Substitutions in a nanobody directed at a PTB domain-containing protein

The target is PTB domain-containing engulfment adapter protein 1-like, from lamiids.

Target sequence: MISSCVLGNAAKSIVGTRRDEVYVAAVPLRATKGPAQLLMSTAYSFNLWDLQHFMVIINPNSSSLPSQALVYDFQPQDPESIAVAVAALSGRNVPGVVRMRTLKKLPTRKCWFAGYSKSDAIDAANKFNKGWETDLRIKHHDCRNYANGLVEYLTGTKAVLEHLRSSSVGKN

Starting nanobody, numbered sequentially rather than by an antibody scheme: EVQLVESGGGLVQAGGSLGLSCSASGLTEEPAITGWYRQAPGKQREFVARILSGGGTSYADTVKGRFTISRDNAKNTVYLQMNSLKPEDTAVYYCSSYTSNGKEYWGQGTLVTVSS

Predicted starting complex, target first:
């Protein structure tokens, strides 16, 4: 069972691990404008797992102050284009981009601990990203495939999103 | 076109100090990560220090406590202050930058030689 960022993070810190932590987070899919934004907002409001944007968070262990996390995700390169949005939702390949940004604190909701990286997670993620195909195709090569792939590369845990989905619906 | 230029390398005796700088030009967006790596003759390039866009820093264990990375956003410049230098710190030091859109840039390197 992959624990929440709040509870899991506290427990992992007490165990005294010295390794970089890896998390998965979900946020509403965003399109800057147009019908894709309306669709994503609606899907998020109904908690439709397949229509959420997933990203990977690295919380580096080896820091001086201030400590920061990094967020990695994969999304369309031109999210404001209506033509790109229509093509992506129709199942066509569109240009994608791997993105990275800093985060001052871990999210408290829709964030799950995925494991520890066996090596410097930032360098490993950078290497993974160099080999990542940037053509994006919803359901075949999208943000979910990226999150699963990067988590496996960093931690060895396979199919993390599928495990989270099973846990969230109360599996027996 | 994005360019990273390192400066400040040179010869210094053991126990001494040296400051490196990395100036960036042509950036259209703030880098998420800027870092220093080094490569000694016959060895693989290794991580030295990095600074995140929000100011968080991290260091390789071999330099922790002796090296300090910092940034001057007004000058688009990242610094590496190296104190208590040892002969094993001798290497070509490279600056790298990784932008939020997944692009990686490297400088050409600056040689640091630490004599005993």
């Amino acid at each position: 069972m992959i624990s929440s960022c709040v509870l899991g993070n506290a427990a992992k810190s007490i165990v005294g691990t010295r390794r970089d932590e890896v998390y998965v987070a979900a946020v509403p899919l965003r399109a800057t404008k147009g019908p894709a934004q309306l669709l994503m907002s609606t899907a998020y409001s109904f908690n439709l797992w397949d229509l959420q944007h997933f990203m990977v968070i690295i919380n580096p262990n080896s820091s001086s102050l201030p400590s920061q996390a990094l967020v990695y995700d994969f999304q369309p390169q031109d999210p404001e284009s209506i033509a790109v949005a229509v093509a992506a939702l129709s199942g066509r390949n569109v240009p994608g981009v791997v993105r990275m940004r800093t985060l001052k604190k871990l999210p408290t909701r829709k964030c799950w601990f995925a494991g520890y990286s066996k090596s410097d997670a930032i360098d490993a993620a950078n290497k993974f990203n160099k080999g990542w195909e940037t053509d994006l195709r919803i359901k075949h090569h999208d943000c979910r495939n990226y999150a699963n792939g990067l988590v496996e590369y960093l931690t060895g845990t396979k199919a993390v999103l599928e495990h989270l989905r099973s846990s969230s619906v109360g599996k027996n | 076109e994005v360019q990273l230029v390192e400066s400040g390398g040179g010869l210094v005796q053991a126990g001494g100090s040296l400051g490196l700088s990395c100036s960036a030009s042509g950036l259209t967006e703030e880098p998420a990560i800027t870092g220093w790596y080094r490569q000694a003759p016959g060895k693989q390039r290794e991580f030295v220090a990095r600074i995140l866009s929000g100011g968080g820093t991290s260091y390789a264990d071999t330099v922790k406590g002796r090296f300090t990375i910092s940034r001057d956003n007004a000058k688009n410049t990242v610094y590496l202050q190296m104190n208590s230098l040892k002969p094993e710190d001798t290497a070509v030091y490279y600056c790298s930058s990784y932008t939020s859109n997944g692009k990686e840039y490297w400088g050409q390197g600056t040689l640091v030689t630490v004599s005993s």

All structures and binding outcomes here come from computational prediction, not measurement.

Design 1. With G102T introduced in CDR3, the binder's predicted affinity rises. Glycine only grazes target Val98, whereas threonine rests against that strand residue, and binder Tyr98 gains a hydrogen bond to target Asn126. The short, branched side chain probably supplies nonpolar surface that glycine lacks. This design becomes the baseline.

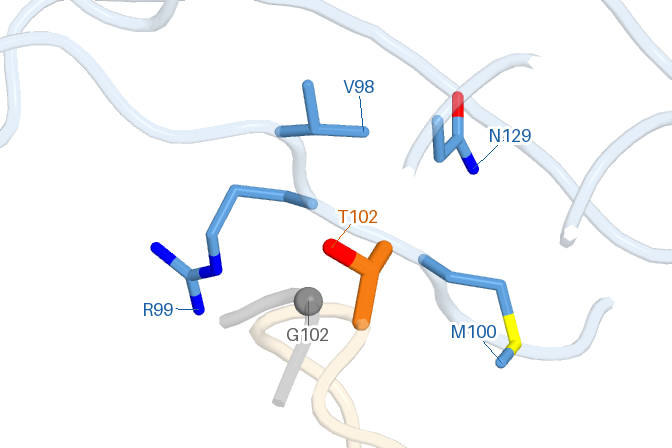
G102T near target Val98, Arg99, Met100 and Asn129, with the old side chain gray, the new one orange and target residues blue. Only one of the repeated predictions is pictured each time, with dashes for its possible hydrogen bonds; only those that persist from model to model count as bonds in the text.

Design 2. Predicted binding by the T102Y variant trails that of the baseline. Tyrosine retains target Val98, reaches Met100, Asn126 and Asn129, and hydrogen-bonds to Asn126, but binder Ala32 loses its contact with target Met100. The large ring may disturb neighboring packing, offsetting its added contacts. The binder keeps Thr102.

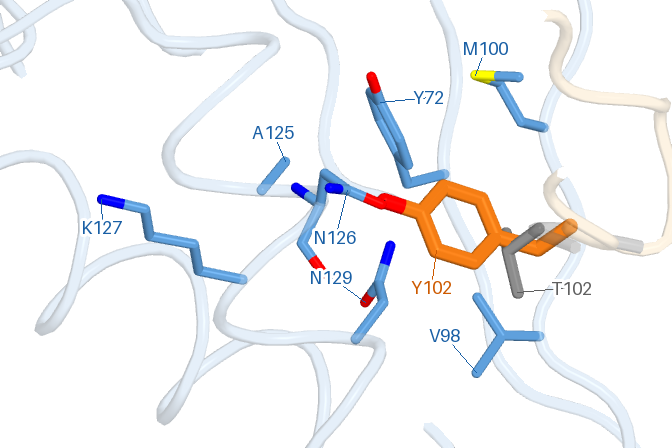
T102Y with target Val98, Met100, Asn126 and Asn129.

Design 3. Together, S58G in CDR2 and S100A in CDR3 weaken the modelled interaction. Glycine gives up the marginal contacts of binder Ser58 with target loop residues Asn61 and Ser63, while alanine preserves the backbone hydrogen bond to target Met100. These small changes do not show which substitution is responsible, and neither is kept.

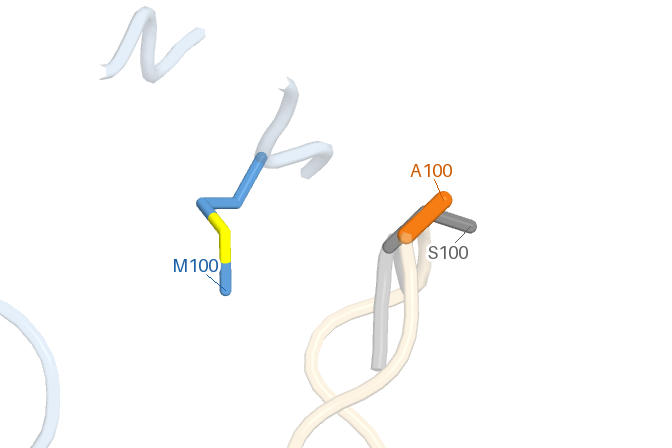
S100A beside target Met100.

Design 4. With G56S in CDR2 and N101Y in CDR3, the binder is expected to bind more avidly. Serine keeps the backbone hydrogen bond to target Gln68, adds one to Ser62, and lies against Ser67 and Gln68. Tyrosine exchanges asparagine's hydrogen bond to target Arg99 for packing against Val97 and Arg99. A hydroxyl plausibly suits the polar loop, and a ring the strand surface, although their contributions cannot be separated. Both enter the baseline.

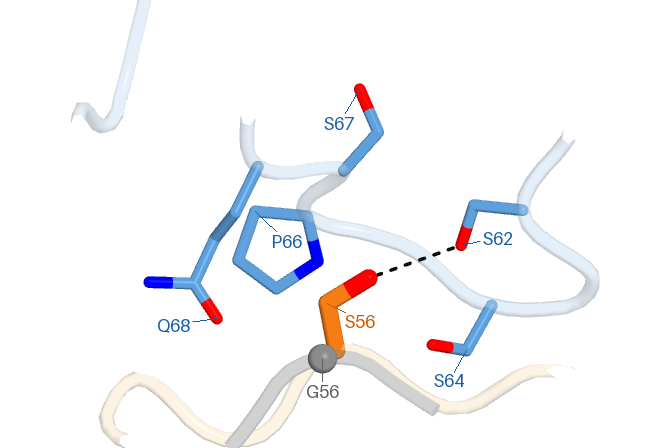
G56S with target Ser62, Ser67 and Gln68.

Design 5. After S100G, computed binding is reduced. The backbone hydrogen bond to target Met100 persists, and binder Ile33 even gains contact with target Ile122, so the contacts do not explain the decline. Glycine may leave CDR3 too flexible. The baseline retains Ser100.

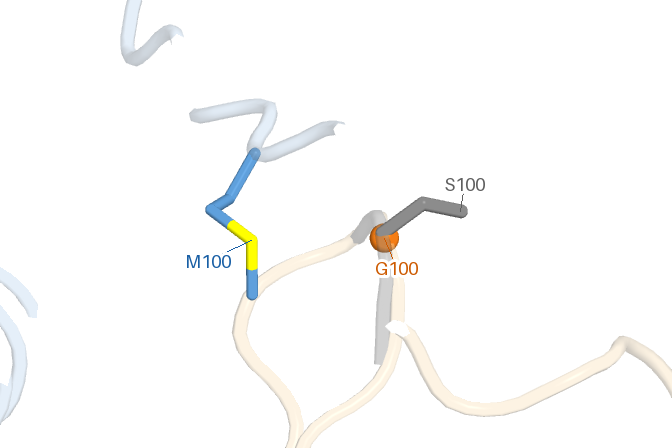
S100G beside target Met100.

Design 6. The variant carrying R50Q and S56I, both in CDR2, greatly underperforms the baseline in predicted binding. No reliable bound arrangement emerges. In the baseline, binder Arg50 forms salt bridges with target Asp120 and Asp123, and binder Ser56 hydrogen-bonds to target Ser62. Glutamine lacks the charge and isoleucine the hydroxyl, so either loss could contribute. Both are discarded.

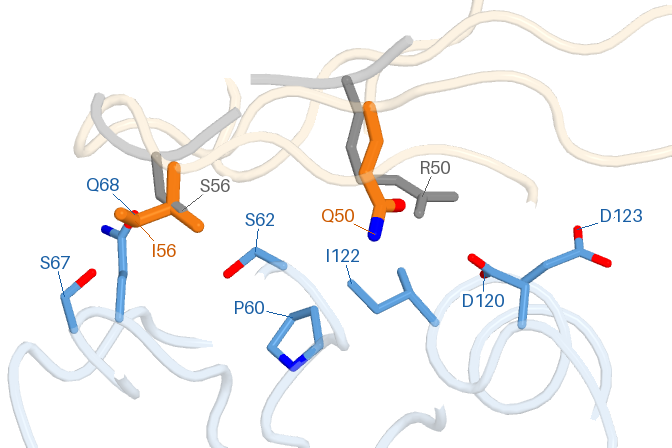
R50Q and S56I with target Ser62, Gln68, Asp120, Ile122 and Asp123.

Design 7. With S100L introduced, predicted affinity falls. Leucine maintains the backbone hydrogen bond to target Met100 and adds no contact. Alanine, glycine and leucine all preserve this bond yet appear in lower-ranked designs, suggesting that serine's hydroxyl helps shape CDR3. The binder keeps Ser100.

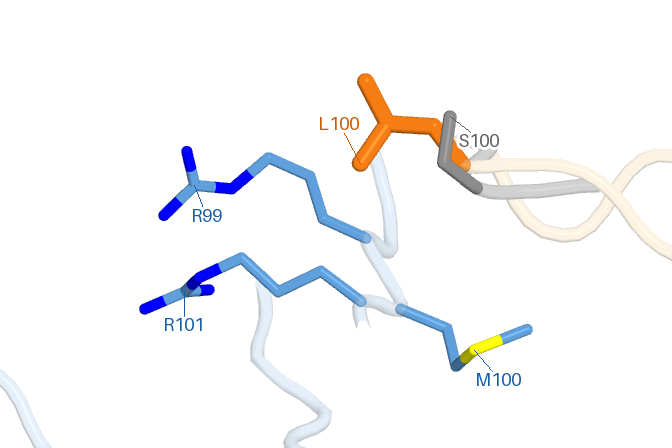
S100L with target Arg99, Met100 and Arg101.

Design 8. Modelled binding by the S58T variant resembles that of the baseline. Serine brushes target Asn61, Ser62 and Ser63, and threonine extends this faint contact to Pro60. The extra methyl group apparently finds little to grip at the edge of the interface. The baseline is unchanged.

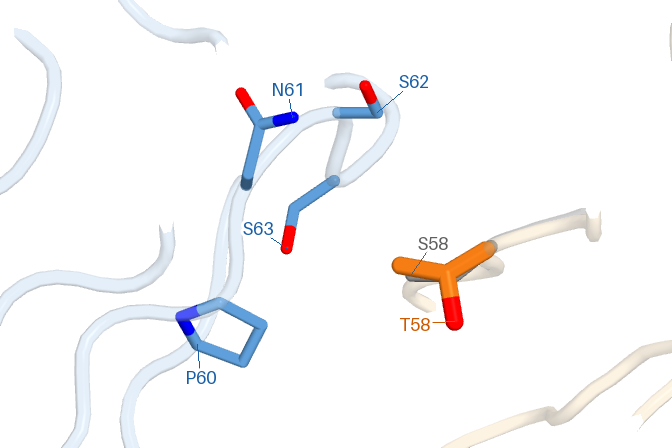
S58T with target Pro60, Asn61, Ser62 and Ser63.

Design 9. Combining L52N in CDR2 with T102Q greatly weakens the predicted interaction. The complex cannot be modelled with confidence, so the new contacts are unknown. Previously, binder Leu52 lies against target Gln68 and binder Thr102 against target Val98. Polar amides may replace these branched packing surfaces poorly, but the effects are not separable. Neither substitution is kept.

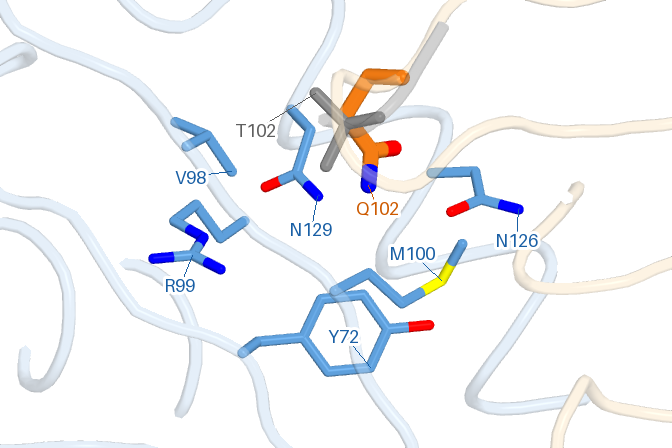
T102Q with target Tyr72, Val98, Met100 and Asn126.

Design 10. With L52T and the CDR3 substitution E104S, the binder is expected to bind far less avidly. Again, its placement on the target is uncertain. Threonine shortens the side chain that meets target Gln68, and serine cannot reproduce the salt bridge from binder Glu104 to Lys130 on the target helix. Either could account for the result, and the baseline stands.

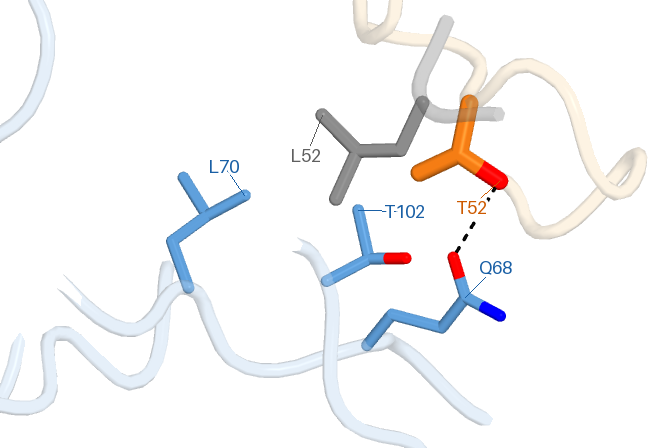
L52T with target Gln68, Leu70 and Thr102.

Design 11. After A32V in CDR1 and T99D in CDR3, computed binding is improved. Valine keeps alanine's contact with target Met100 and also reaches Arg101, while binder Thr102 gains contact with target Tyr72. Aspartate, like the threonine it replaces, only skims target Met100. Fuller packing along the strand is a plausible cause, but neither substitution is tested alone. Both are carried into the baseline.

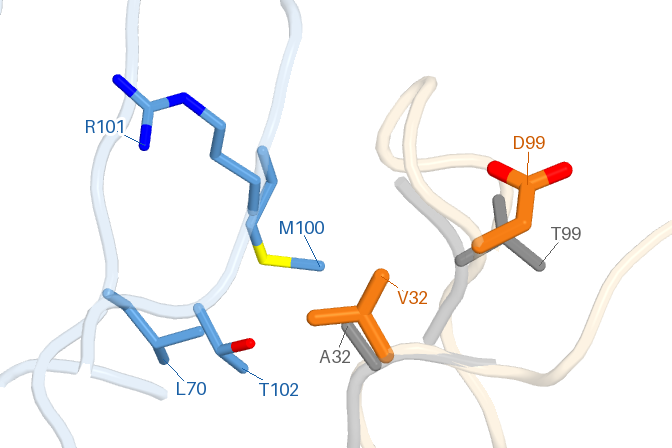
A32V and T99D with target Leu70, Met100, Arg101 and Thr102.

Design 12. The variant with S56T and T57Q in CDR2 parallels the baseline in predicted binding. Binder Thr56 loses the hydrogen bond to target Ser62 but adds bonds to Pro66 and Gln68. Binder Gln57 keeps backbone bonds to target Ser63 and Ser64, loses the one to Ser62, and replaces a side-chain bond to Ser64 with packing. Gains and losses appear to cancel, and the pair is not adopted.

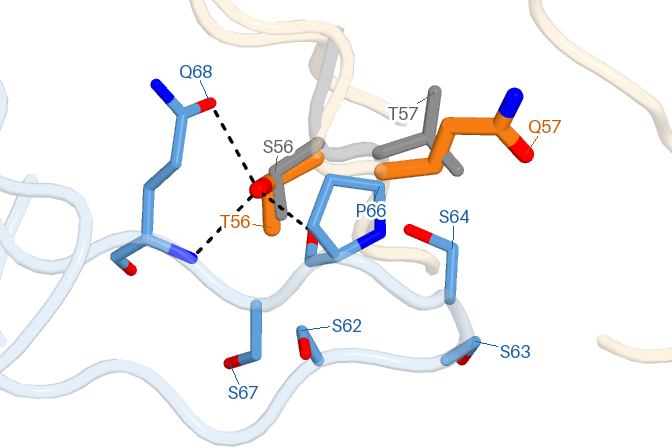
S56T and T57Q with target Ser62, Ser63, Ser64, Pro66 and Gln68.

Design 13. With V32L and R50V introduced, predicted affinity falls sharply. Leucine still meets target Met100 but no longer Arg101. Valine forfeits both salt bridges and only grazes target Ile122. New contacts, including binder Ile33 with target Ile122 and binder Phe47 with target Asp120, do not compensate. The lost charge is the likelier cause, though V32L may contribute. Both are discarded.

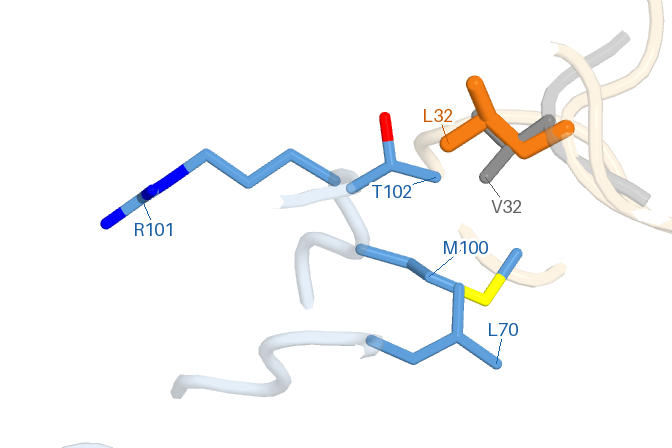
V32L with target Leu70, Met100, Arg101 and Thr102.

Design 14. Modelled binding by the S56N variant is similar to that of the baseline. Asparagine retains the interactions with target Ser62 and Gln68 and adds hydrogen bonds to the backbone of Ser64 and Pro66. These bring no evident gain, perhaps because they merely replace bonds to water. The binder keeps Ser56.

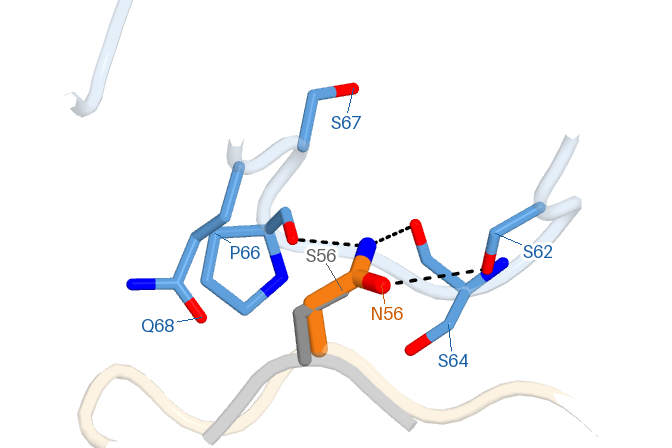
S56N with target Ser62, Ser64, Pro66 and Gln68.

Design 15. G55M in CDR2 leaves the predicted interaction essentially as it is. Methionine makes the same backbone hydrogen bond to target Gln68 as glycine, and binder Ser56 gains a bond to the Gln68 backbone. The longer side chain finds no partner, suggesting that this position acts through its main chain. The baseline retains Gly55.

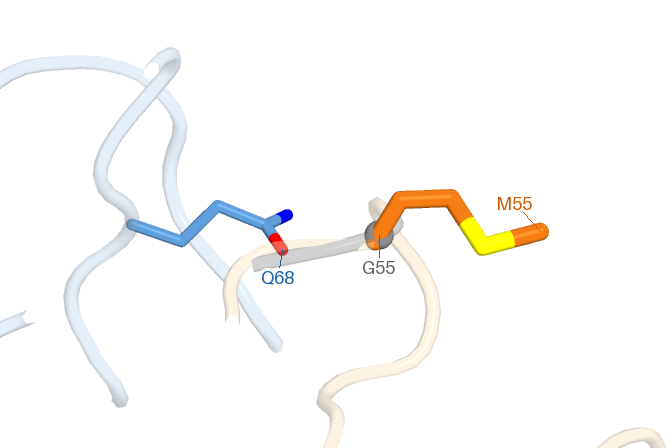
G55M beside target Gln68.

Design 16. With R50N and S56N, the binder is expected to bind much less avidly. Binder Asn50 only brushes target Asp120 and Ile122, and the salt bridges disappear. Binder Asn56 bonds to target Ser62 and Pro66 but loses the backbone bond to Gln68. Binder Phe47 gains contact with target Asp120, while binder Val32 loses target Arg101. Because S56N alone is neutral, the decline points to the removal of Arg50. Neither substitution is kept.

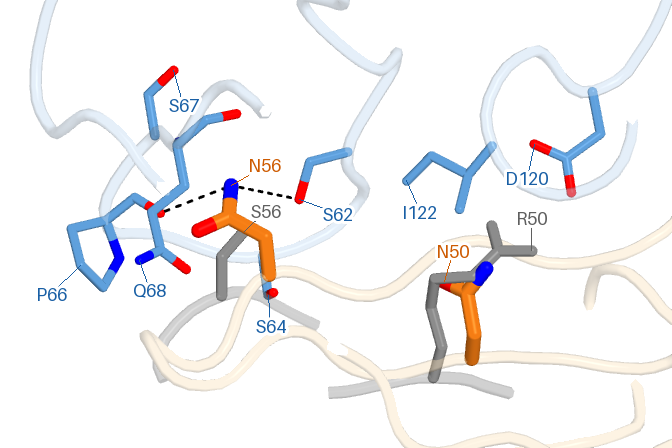
R50N and S56N with target Ser62, Pro66, Gln68, Asp120 and Ile122.

The best overall is design 11, which carries A32V, G56S, T99D, N101Y and G102T. Its interface is modelled with confidence, and its predicted binding far exceeds that of the starting nanobody.

Final sequence: EVQLVESGGGLVQAGGSLGLSCSASGLTEEPVITGWYRQAPGKQREFVARILSGGSTSYADTVKGRFTISRDNAKNTVYLQMNSLKPEDTAVYYCSSYDSYTKEYWGQGTLVTVSS

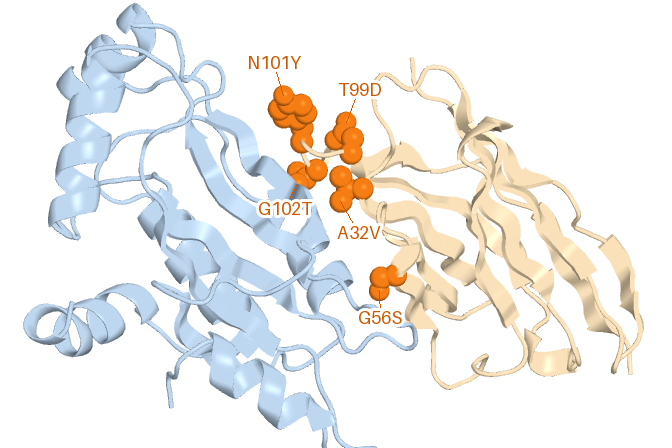
The final complex, with the target pale blue, the binder pale orange and side chains that differ from the start as orange spheres.

The predictions favor a positive charge at binder position 50, where arginine pairs with target Asp120 and Asp123 and leans against Ile122. Every design that replaces it fares far worse. Along the same helix, binder Tyr37, Tyr98 and Glu104 engage target Asp123, Asn126 and Lys130, respectively, although none is varied alone.

Along the target strand from Val97 to Arg101, the favored binder combines valine at 32, serine at 100, tyrosine at 101 and a compact threonine at 102. Binder Ile33 and Leu52 supply nonpolar contact with target Leu70. Against the target loop from Ser62 to Gln68, CDR2 relies largely on backbone hydrogen bonds, with serine or asparagine serving equally at 56 and some latitude at 55 and 58.

The predictions argue against neutralizing binder Arg50, replacing Ser100 or placing a bulky ring at 102. Polar replacements for Leu52 and removal of the Glu104 charge also warrant caution, though that evidence comes only from paired substitutions.